The target is a helix-turn-helix domain from Lachnospiraceae.

Target sequence: MSAKKKHEKLLDYLTIAKAADGDAIAMEAVLRHYRPYMRSLAKREPDEHGRAHVDEEMLHRLEAKLAAKVLLFRTE

Starting binder sequence: NIEELIEMIEENLEIQRALSRVLIKLIKELKKSKDPEAKKKIIKQIKFYAKLLRIAAKQFAKLIKAAEKAAEEDQ

Predicted structure:
Amino acid sequence: MSAKKKHEKLLDYLTIAKAADGDAIAMEAVLRHYRPYMRSLAKREPDEHGRAHVDEEMLHRLEAKLAAKVLLFRTE
Amino acid sequence: NIEELIEMIEENLEIQRALSRVLIKLIKELKKSKDPEAKKKIIKQIKFYAKLLRIAAKQFAKLIKAAEKAAEEDQ
Repeated sequence: MSAKKKHEKLLDYLTIAKAADGDAIAMEAVLRHYRPYMRSLAKREPDEHGRAHVDEEMLHRLEAKLAAKVLLFRTE
Repeated sequence: NIEELIEMIEENLEIQRALSRVLIKLIKELKKSKDPEAKKKIIKQIKFYAKLLRIAAKQFAKLIKAAEKAAEEDQ
């Protein structure tokens, strides 16, 4: 468990740096890492039966926005 | 209101600018590449960012339409 968490933190740092440089594999990893959070933001209010749907259009917009923000991240 | 839509349009254009900039960089790298395997990797990256740019462009069109409607309703 602890070794896996160490690798995850290091990968996140290195992954973010590579993604900011435009590496698509790294960018895909960043999007995948934050996808559960973005899905939570894209959920509509639960209906009468407690069912909440992900707004797929909103999710796609959040993904494009995150990618752009990472690209604008200054690594200089 | 229209002021909020204008701000969303500005943000969308910055997103498109960032995505376009990385695509231009990748196209330049593709032009310089001589290795077929390197070319395949670069094209895959271009496809990835092109999809994101298409998403942003679709949202831009929706924002323009919403701004037009908001301006009409202010009459």

All structures and binding effects here were predicted, not measured, and may be mistaken.

The starting design was the first template, the best binder so far on which a variant was built. The first variant combined Glu11Gln in the binder's helix 1 with Tyr49Phe and Gln59Ala in helix 2. Glu11 had formed a salt bridge with the target's Lys65, and Gln59 had rested against its Arg61. Tyr49 had lain across the target's Gly22, Ala24 and Met27, hydrogen-bonding to the Gly22 backbone. Predicted affinity fell. The salt bridge became a hydrogen bond, while Ala59 still touched Arg61. Phe49 kept the packing but had no hydroxyl for Gly22, and the binder's Gln45 also lost its hydrogen bond to the target's Ala24 backbone. Weaker polar anchoring was the likely cost.

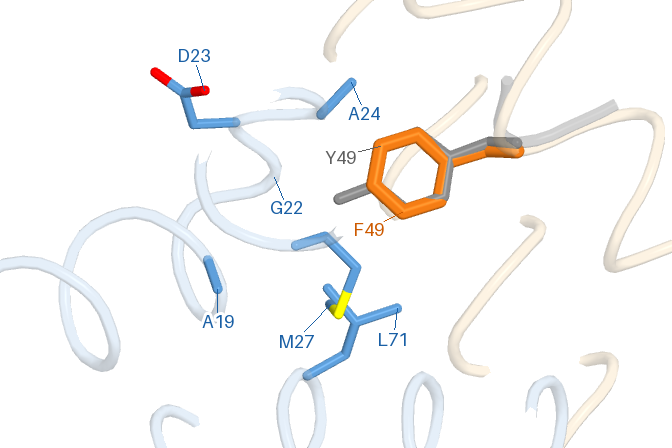
Tyr49Phe near the target's Gly22, Ala24 and Met27, with the old side chain in gray, the new one in orange and target residues in blue. Throughout, dashed lines are the polar contacts of just the one model drawn; the text follows the consensus of the predictions, so the two can differ.

Glu11Asp, Tyr49Asn and Gln59Met changed the same positions, which faced the target's Lys65, Gly22 loop and Arg61. This variant ranked far worse and could not be placed reliably on the target. Aspartate keeps the charge with less reach, and asparagine is much shorter than tyrosine, so both may have fallen short of their partners.

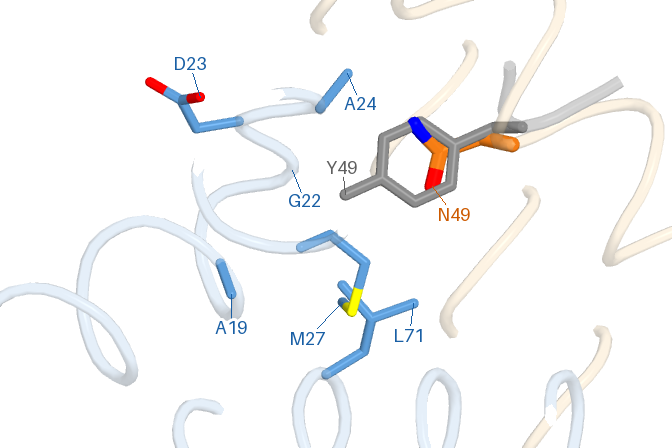
Tyr49Asn beside the target's Gly22, Ala24 and Met27.

In helix 2, Gln45Thr and Tyr49Asp replaced the residues that hydrogen-bonded to the target's backbone at Ala24 and Gly22. Predicted affinity decreased sharply, and no dependable binding arrangement emerged. The shorter side chains probably missed the backbone, and Asp49 would have put a charge where a ring had covered the target's Met27.

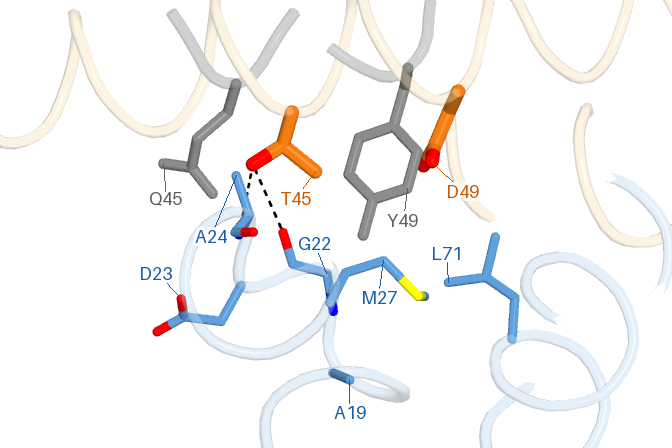
Tyr49Asp and Gln45Thr with the target's Gly22, Asp23, Ala24 and Met27.

Next came Glu11Leu, Tyr49His and Leu52Ala. Glu11 and Tyr49 held the target's Lys65 and Gly22, whereas Leu52, in helix 2, only grazed its Ala64 and Ala67. The variant underperformed badly in silico, with its position on the target uncertain. Leucine cannot form a salt bridge, and the smaller residues at 49 and 52 may have left gaps.

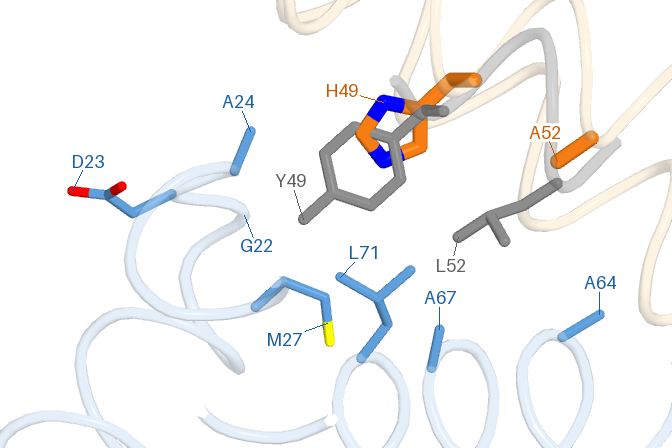
Tyr49His and Leu52Ala, laid onto the template's pose, near the target's Gly22, Met27, Ala64 and Ala67.

Ala18Phe and Lys25Arg in helix 1 were joined by Gln59Glu. Ala18 had sat against the target's Ala68 and Leu72, Lys25 had hydrogen-bonded to its Asp21 backbone, and Gln59 had leaned on Arg61. Together the mutations were expected to reduce affinity greatly, and the model found no convincing complex. One plausible cause was a phenyl ring crowding a space that had held a methyl group.

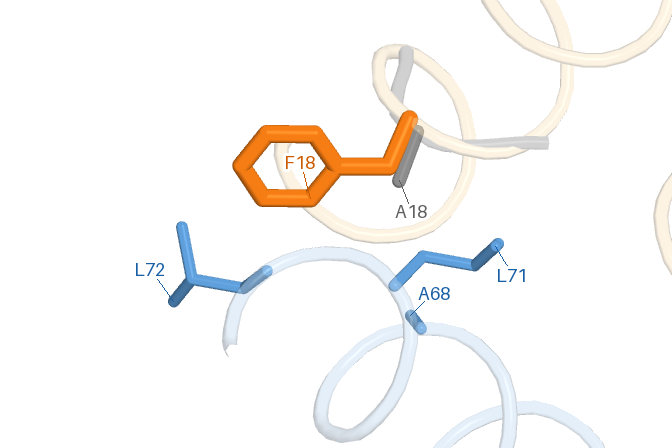
Ala18Phe facing the target's Ala68, Leu71 and Leu72.

Another variant carried Leu19Val, Phe48Gly and Leu52Phe. Leu19 in helix 1 had brushed the target's Leu71, and Leu52 its Ala64 and Ala67, while Phe48 in helix 2 had spread over Ala24, Met27, Glu28 and Leu31. Predicted affinity fell steeply, leaving no trustworthy pose. Glycine removed a broad hydrophobic contact and tends to destabilize helices, which could have masked any effect of the ring at 52.

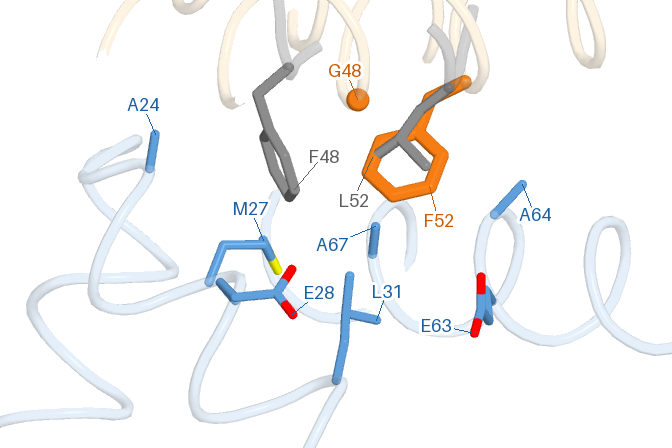
Leu52Phe and Phe48Gly near the target's Met27, Leu31, Ala64 and Ala67.

Ile15Leu, Phe48Leu and Leu52Pro followed. Ile15 in helix 1 had nestled against the target's Lys65 and Ala68, Phe48 had covered the patch around Met27, and Leu52 had skimmed Ala64. The variant ranked much worse and did not dock convincingly. Proline breaks a helix's backbone hydrogen bonding and may have distorted helix 2, although the two new leucines could also have contributed.

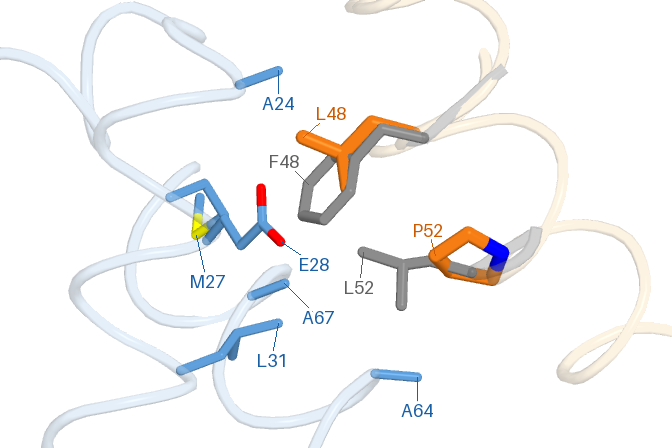
Phe48Leu and Leu52Pro, overlaid on the template's pose, with the target's Met27, Leu31, Ala64 and Ala67.

Ile15Val and Ala18Tyr altered neighboring turns of helix 1, where the old residues met the target's Lys65, Ala68 and Leu72. Predicted affinity decreased a great deal, and the binding mode was unresolved. This was another aromatic ring at position 18, which suggested that bulk there pushed the helices apart. The valine's own effect could not be separated out.

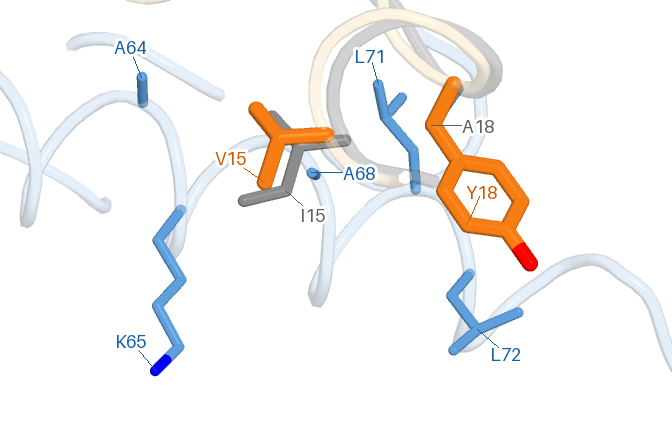
Ala18Tyr and Ile15Val opposite the target's Lys65, Ala68 and Leu72.

Ala18Phe was then paired with Phe48Ile, changing the contact with the target's Ala68 and Leu72 along with the one around its Met27. The pair underperformed by a wide margin in silico and yielded no credible complex. Crowding at 18 may have been compounded by the loss of a flat ring at 48.

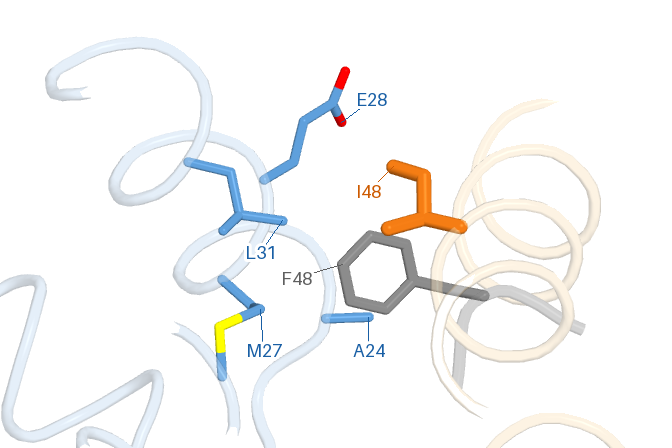
Phe48Ile over the target's Ala24, Met27, Glu28 and Leu31.

Glu11Ala and Phe48Tyr changed the binder's partner for the target's Lys65 and the ring lying on its Met27 and Leu31. They were expected to reduce affinity severely, and the binder's placement was unreliable. Alanine gave up the salt bridge, and the added hydroxyl may have fitted poorly on a largely nonpolar patch.

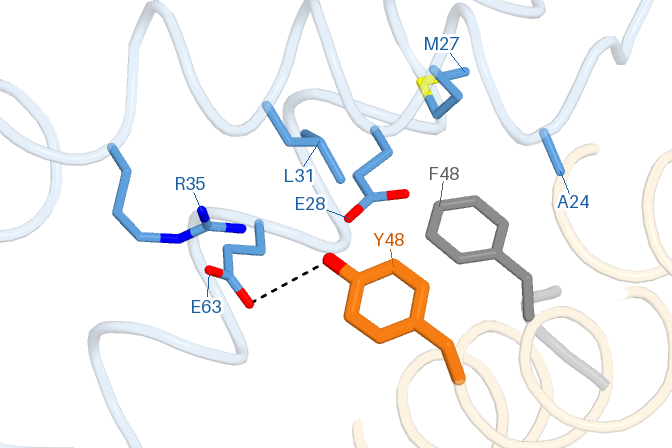
Phe48Tyr near the target's Met27, Glu28, Leu31 and Arg35.

The next mutations were Arg17Glu, Ile55Lys and Gln59Asn. Arg17 in helix 1 had no stable contact with the target, while Ile55 and Gln59 in helix 2 lay against its His60 and Arg61. The variant ranked worse. Glu17 remained out of contact, and Lys55 kept the packing on His60 and added a hydrogen bond to it. The shorter Asn59, however, scarcely reached Arg61, a loss that may have outweighed the new bond.

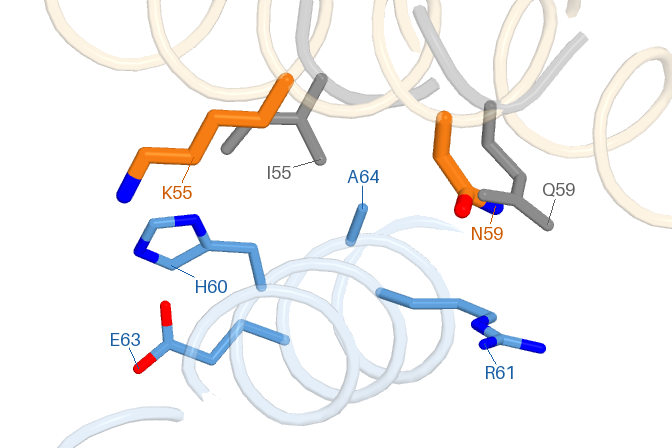
Ile55Lys and Gln59Asn beside the target's His60 and Arg61.

Ala18Val and Leu26Lys both lay in helix 1. Ala18 had touched the target's Ala68 and Leu72, and Leu26 had made no lasting contact. Predicted affinity rose, and this variant became the template. Val18 kept the old contacts and reached the target's Leu71, apparently filling a space too tight for a ring. Lys26 settled against the target's Gly22 and hydrogen-bonded to its backbone, which suits a lysine because loops often leave carbonyl oxygens exposed. Either mutation, or both, could have supplied the gain.

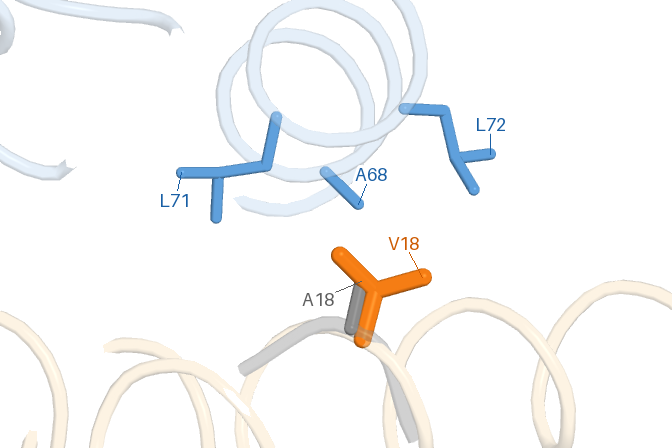
Ala18Val against the target's Ala68, Leu71 and Leu72.

On this template, Glu14Asp, Lys26Glu and Tyr49Arg were combined. Glu14 in helix 1 had lightly touched the target's Leu72, and Lys26 and Tyr49 had both bonded to its Gly22 backbone. Predicted affinity fell heavily, and no pose could be trusted. Glutamate cannot donate a hydrogen bond to a carbonyl, and flexible arginine was probably a poor substitute for the ring on the target's Met27.

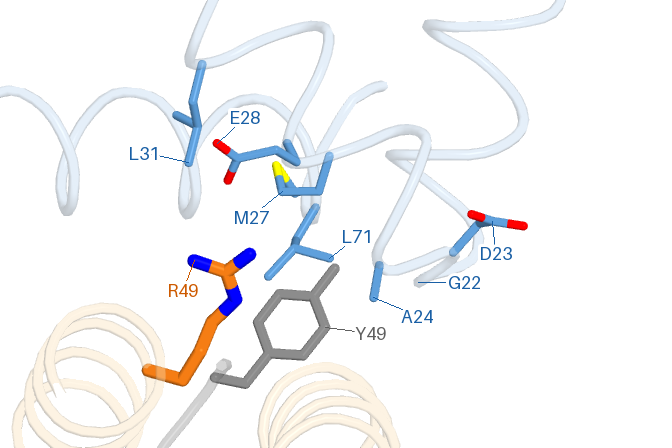
Tyr49Arg near the target's Gly22, Asp23, Ala24 and Met27.

Lys26Leu and Tyr49Phe changed the same two partners of the target's Gly22, alongside Ala57Lys at a helix 2 position with no steady contact. The variant underperformed in silico. Leu26 hardly touched Gly22, Phe49 packed without hydrogen bonding, and Lys57 stayed clear of the target. As with the earlier Tyr49Phe, the binder's Gln45 lost its bond to the target's Ala24, hinting that the tyrosine hydroxyl helped position this whole region.

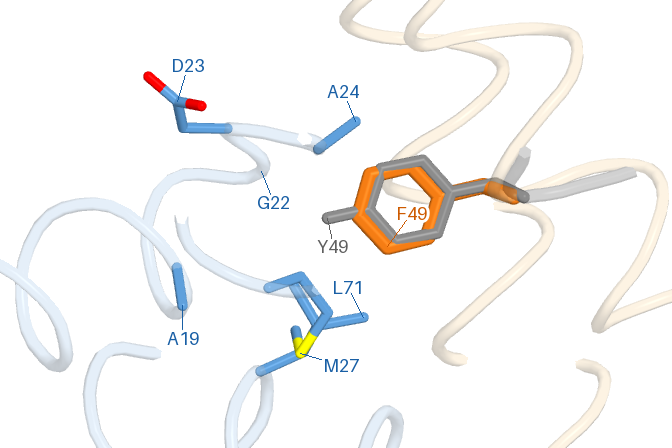
Tyr49Phe with the target's Gly22, Ala24, Met27 and Leu71.

Arg17Gln, Lys26Arg and Phe48Tyr came next. In this template Arg17 grazed the target's Leu72, Lys26 held its Gly22, and Phe48 covered Ala24, Met27, Glu28 and Leu31. Predicted affinity decreased markedly. Gln17 made no steady contact, and Arg26 kept the hydrogen bond but not the packing. Tyr48 only skimmed its patch, and the binder's Gln45 lost its bond to Ala24. The extra hydroxyl may have kept the ring from seating properly.

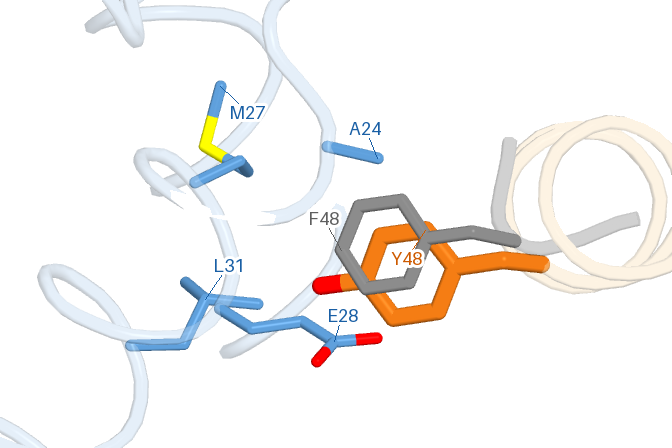
Phe48Tyr above the target's Ala24, Met27, Glu28 and Leu31.

Phe48Leu and Gln59Leu replaced the ring on the target's Met27 patch and a glutamine that now both packed against and hydrogen-bonded to its Arg61. The variant ranked far worse, with no well-defined complex. Leucine offers less flat surface than phenylalanine and lacks glutamine's amide, so hydrophobicity alone seemed insufficient.

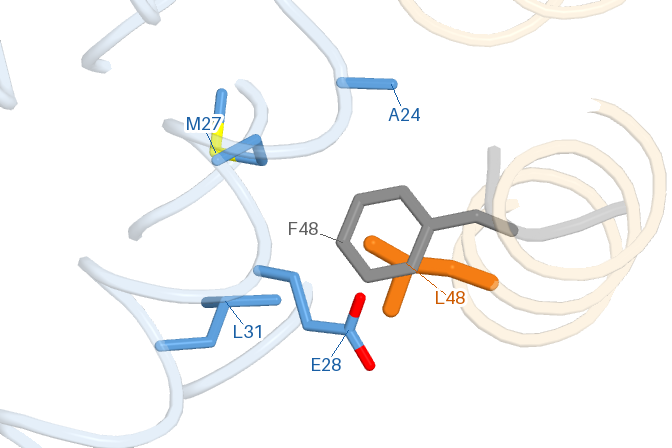
Phe48Leu among the target's Ala24, Met27, Glu28 and Leu31.

Ile15Val, Leu23Ile and Gln45Asp were tried together. Ile15 had contacted the target's Lys65 and Ala68, Leu23 in helix 1 had no steady partner, and Gln45 had touched Ala24 and bonded to its backbone. The combination was expected to enhance affinity and became the template. Val15 lay against the target's Ala64 and Ala68, which pointed to Tyr18 as the earlier problem, and Ile23 stayed out of contact. Asp45 kept the Ala24 contacts despite sitting near the target's like-charged Asp23, perhaps offset by a new salt bridge from the binder's Lys41 to Asp23.

The packing shifted elsewhere too. The binder's Glu11 now pressed against Lys65 and Tyr49 traded Ala24 for Leu71, while Phe48 lost Leu31 and Leu52 lost Ala64. The gain may have come from this overall resettling, and no single mutation could be credited.

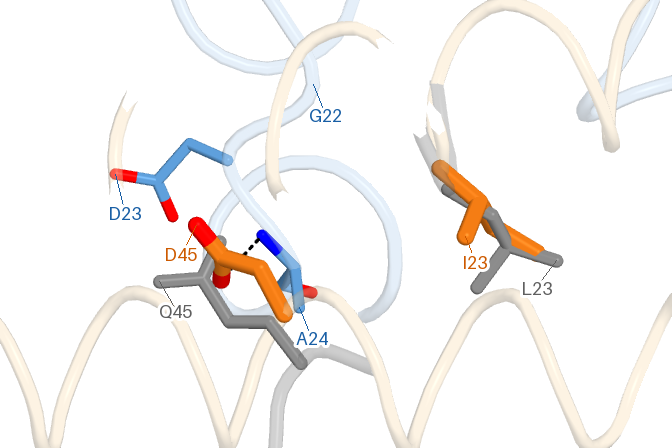
Gln45Asp and Leu23Ile near the target's Gly22, Asp23 and Ala24.

Lys25Arg, Lys44Ala and Leu52Tyr followed. Lys25 had bonded to the target's Asp21 backbone. In helix 2, Lys44 had only brushed the target's Ala24 and Ile25, and Leu52 had barely reached its Ala64 and Ala67. Predicted affinity increased, and the mutations were carried forward. Arg25 preserved the backbone bond, and Ala44 just grazed Ala24. Tyr52 packed against the target's Leu31, Glu63 and Ala64 and hydrogen-bonded to Glu63. A ring with a polar tip suited this mixed surface, making it the likeliest contributor, though it was not tested alone.

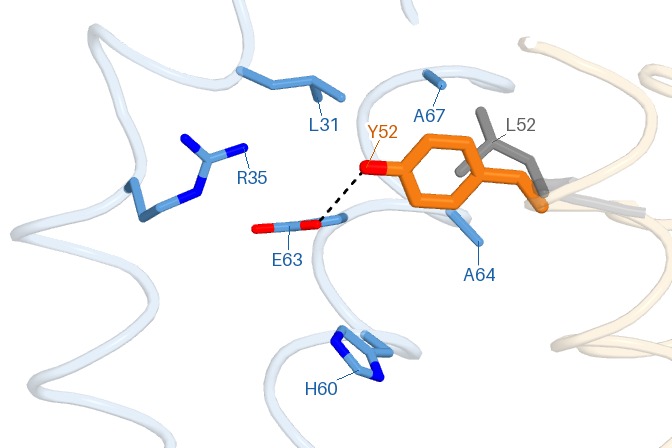
Leu52Tyr among the target's Leu31, Glu63 and Ala64.

Lys26Leu, Asp45Gln and Tyr52Leu restored starting residues at positions that touched the target's Gly22, its Ala24, and its Leu31, Glu63 and Ala64, respectively. Predicted affinity fell sharply. Leu26 lost contact, Leu52 kept only Ala64, and Gln45 still held Ala24. The binder's Tyr49 moved back from Leu71 to Ala24, and salt bridges from its Lys41 to Asp23 and its Glu11 to Arg61 disappeared. The reverted residues had apparently supported contacts beyond their own, though their individual shares were unclear.

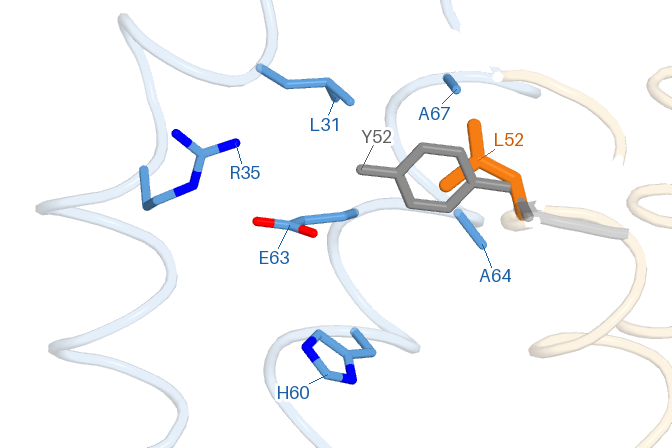
Tyr52Leu facing the target's Leu31, Glu63 and Ala64.

The best design was therefore the template carrying Ile15Val, Ala18Val, Leu23Ile, Lys25Arg, Leu26Lys, Lys44Ala, Gln45Asp and Leu52Tyr. It ranked far better than the starting design, and its interface was predicted with confidence.

Final binder sequence: NIEELIEMIEENLEVQRVLSRVIIRKIKELKKSKDPEAKKKIIADIKFYAKYLRIAAKQFAKLIKAAEKAAEEDQ

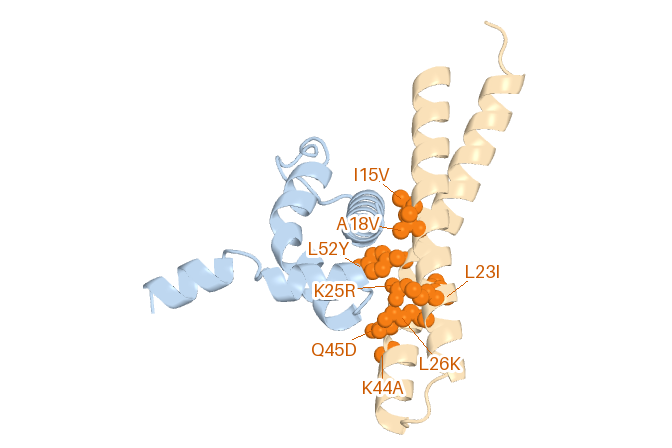
The final complex, with the target in pale blue, the binder in pale orange and side chains that differ from the start as orange spheres.

For this target, the predictions favored compact hydrophobic side chains along binder helix 1, with valines at 15, 18 and 22 against the target's Ala64, Ala68, Leu71 and Leu72. On helix 2 they favored aromatic rings: phenylalanine at 48 over the target's Met27, tyrosine at 49 reaching its Gly22 backbone, and tyrosine at 52 spanning its Leu31 and Glu63.

Around that core, they favored polar anchors. The binder's Arg25, Lys26 and Asp45 bonded to the target's backbone at Asp21, Gly22 and Ala24. Its Glu11 paired with the target's Lys65 and Arg61, its Lys41 with Asp23, and its Lys62 with Glu57, while Ile55 and Gln59 lay against the target's His60 and Arg61.

The changes to avoid, by these predictions, were rings at binder position 18, glycine or proline within helix 2, and the tested replacements for Glu11, Lys26, Phe48, Tyr49 and Gln59. Because mutations always came in groups, these preferences were inferred from recurring patterns and modelled contacts.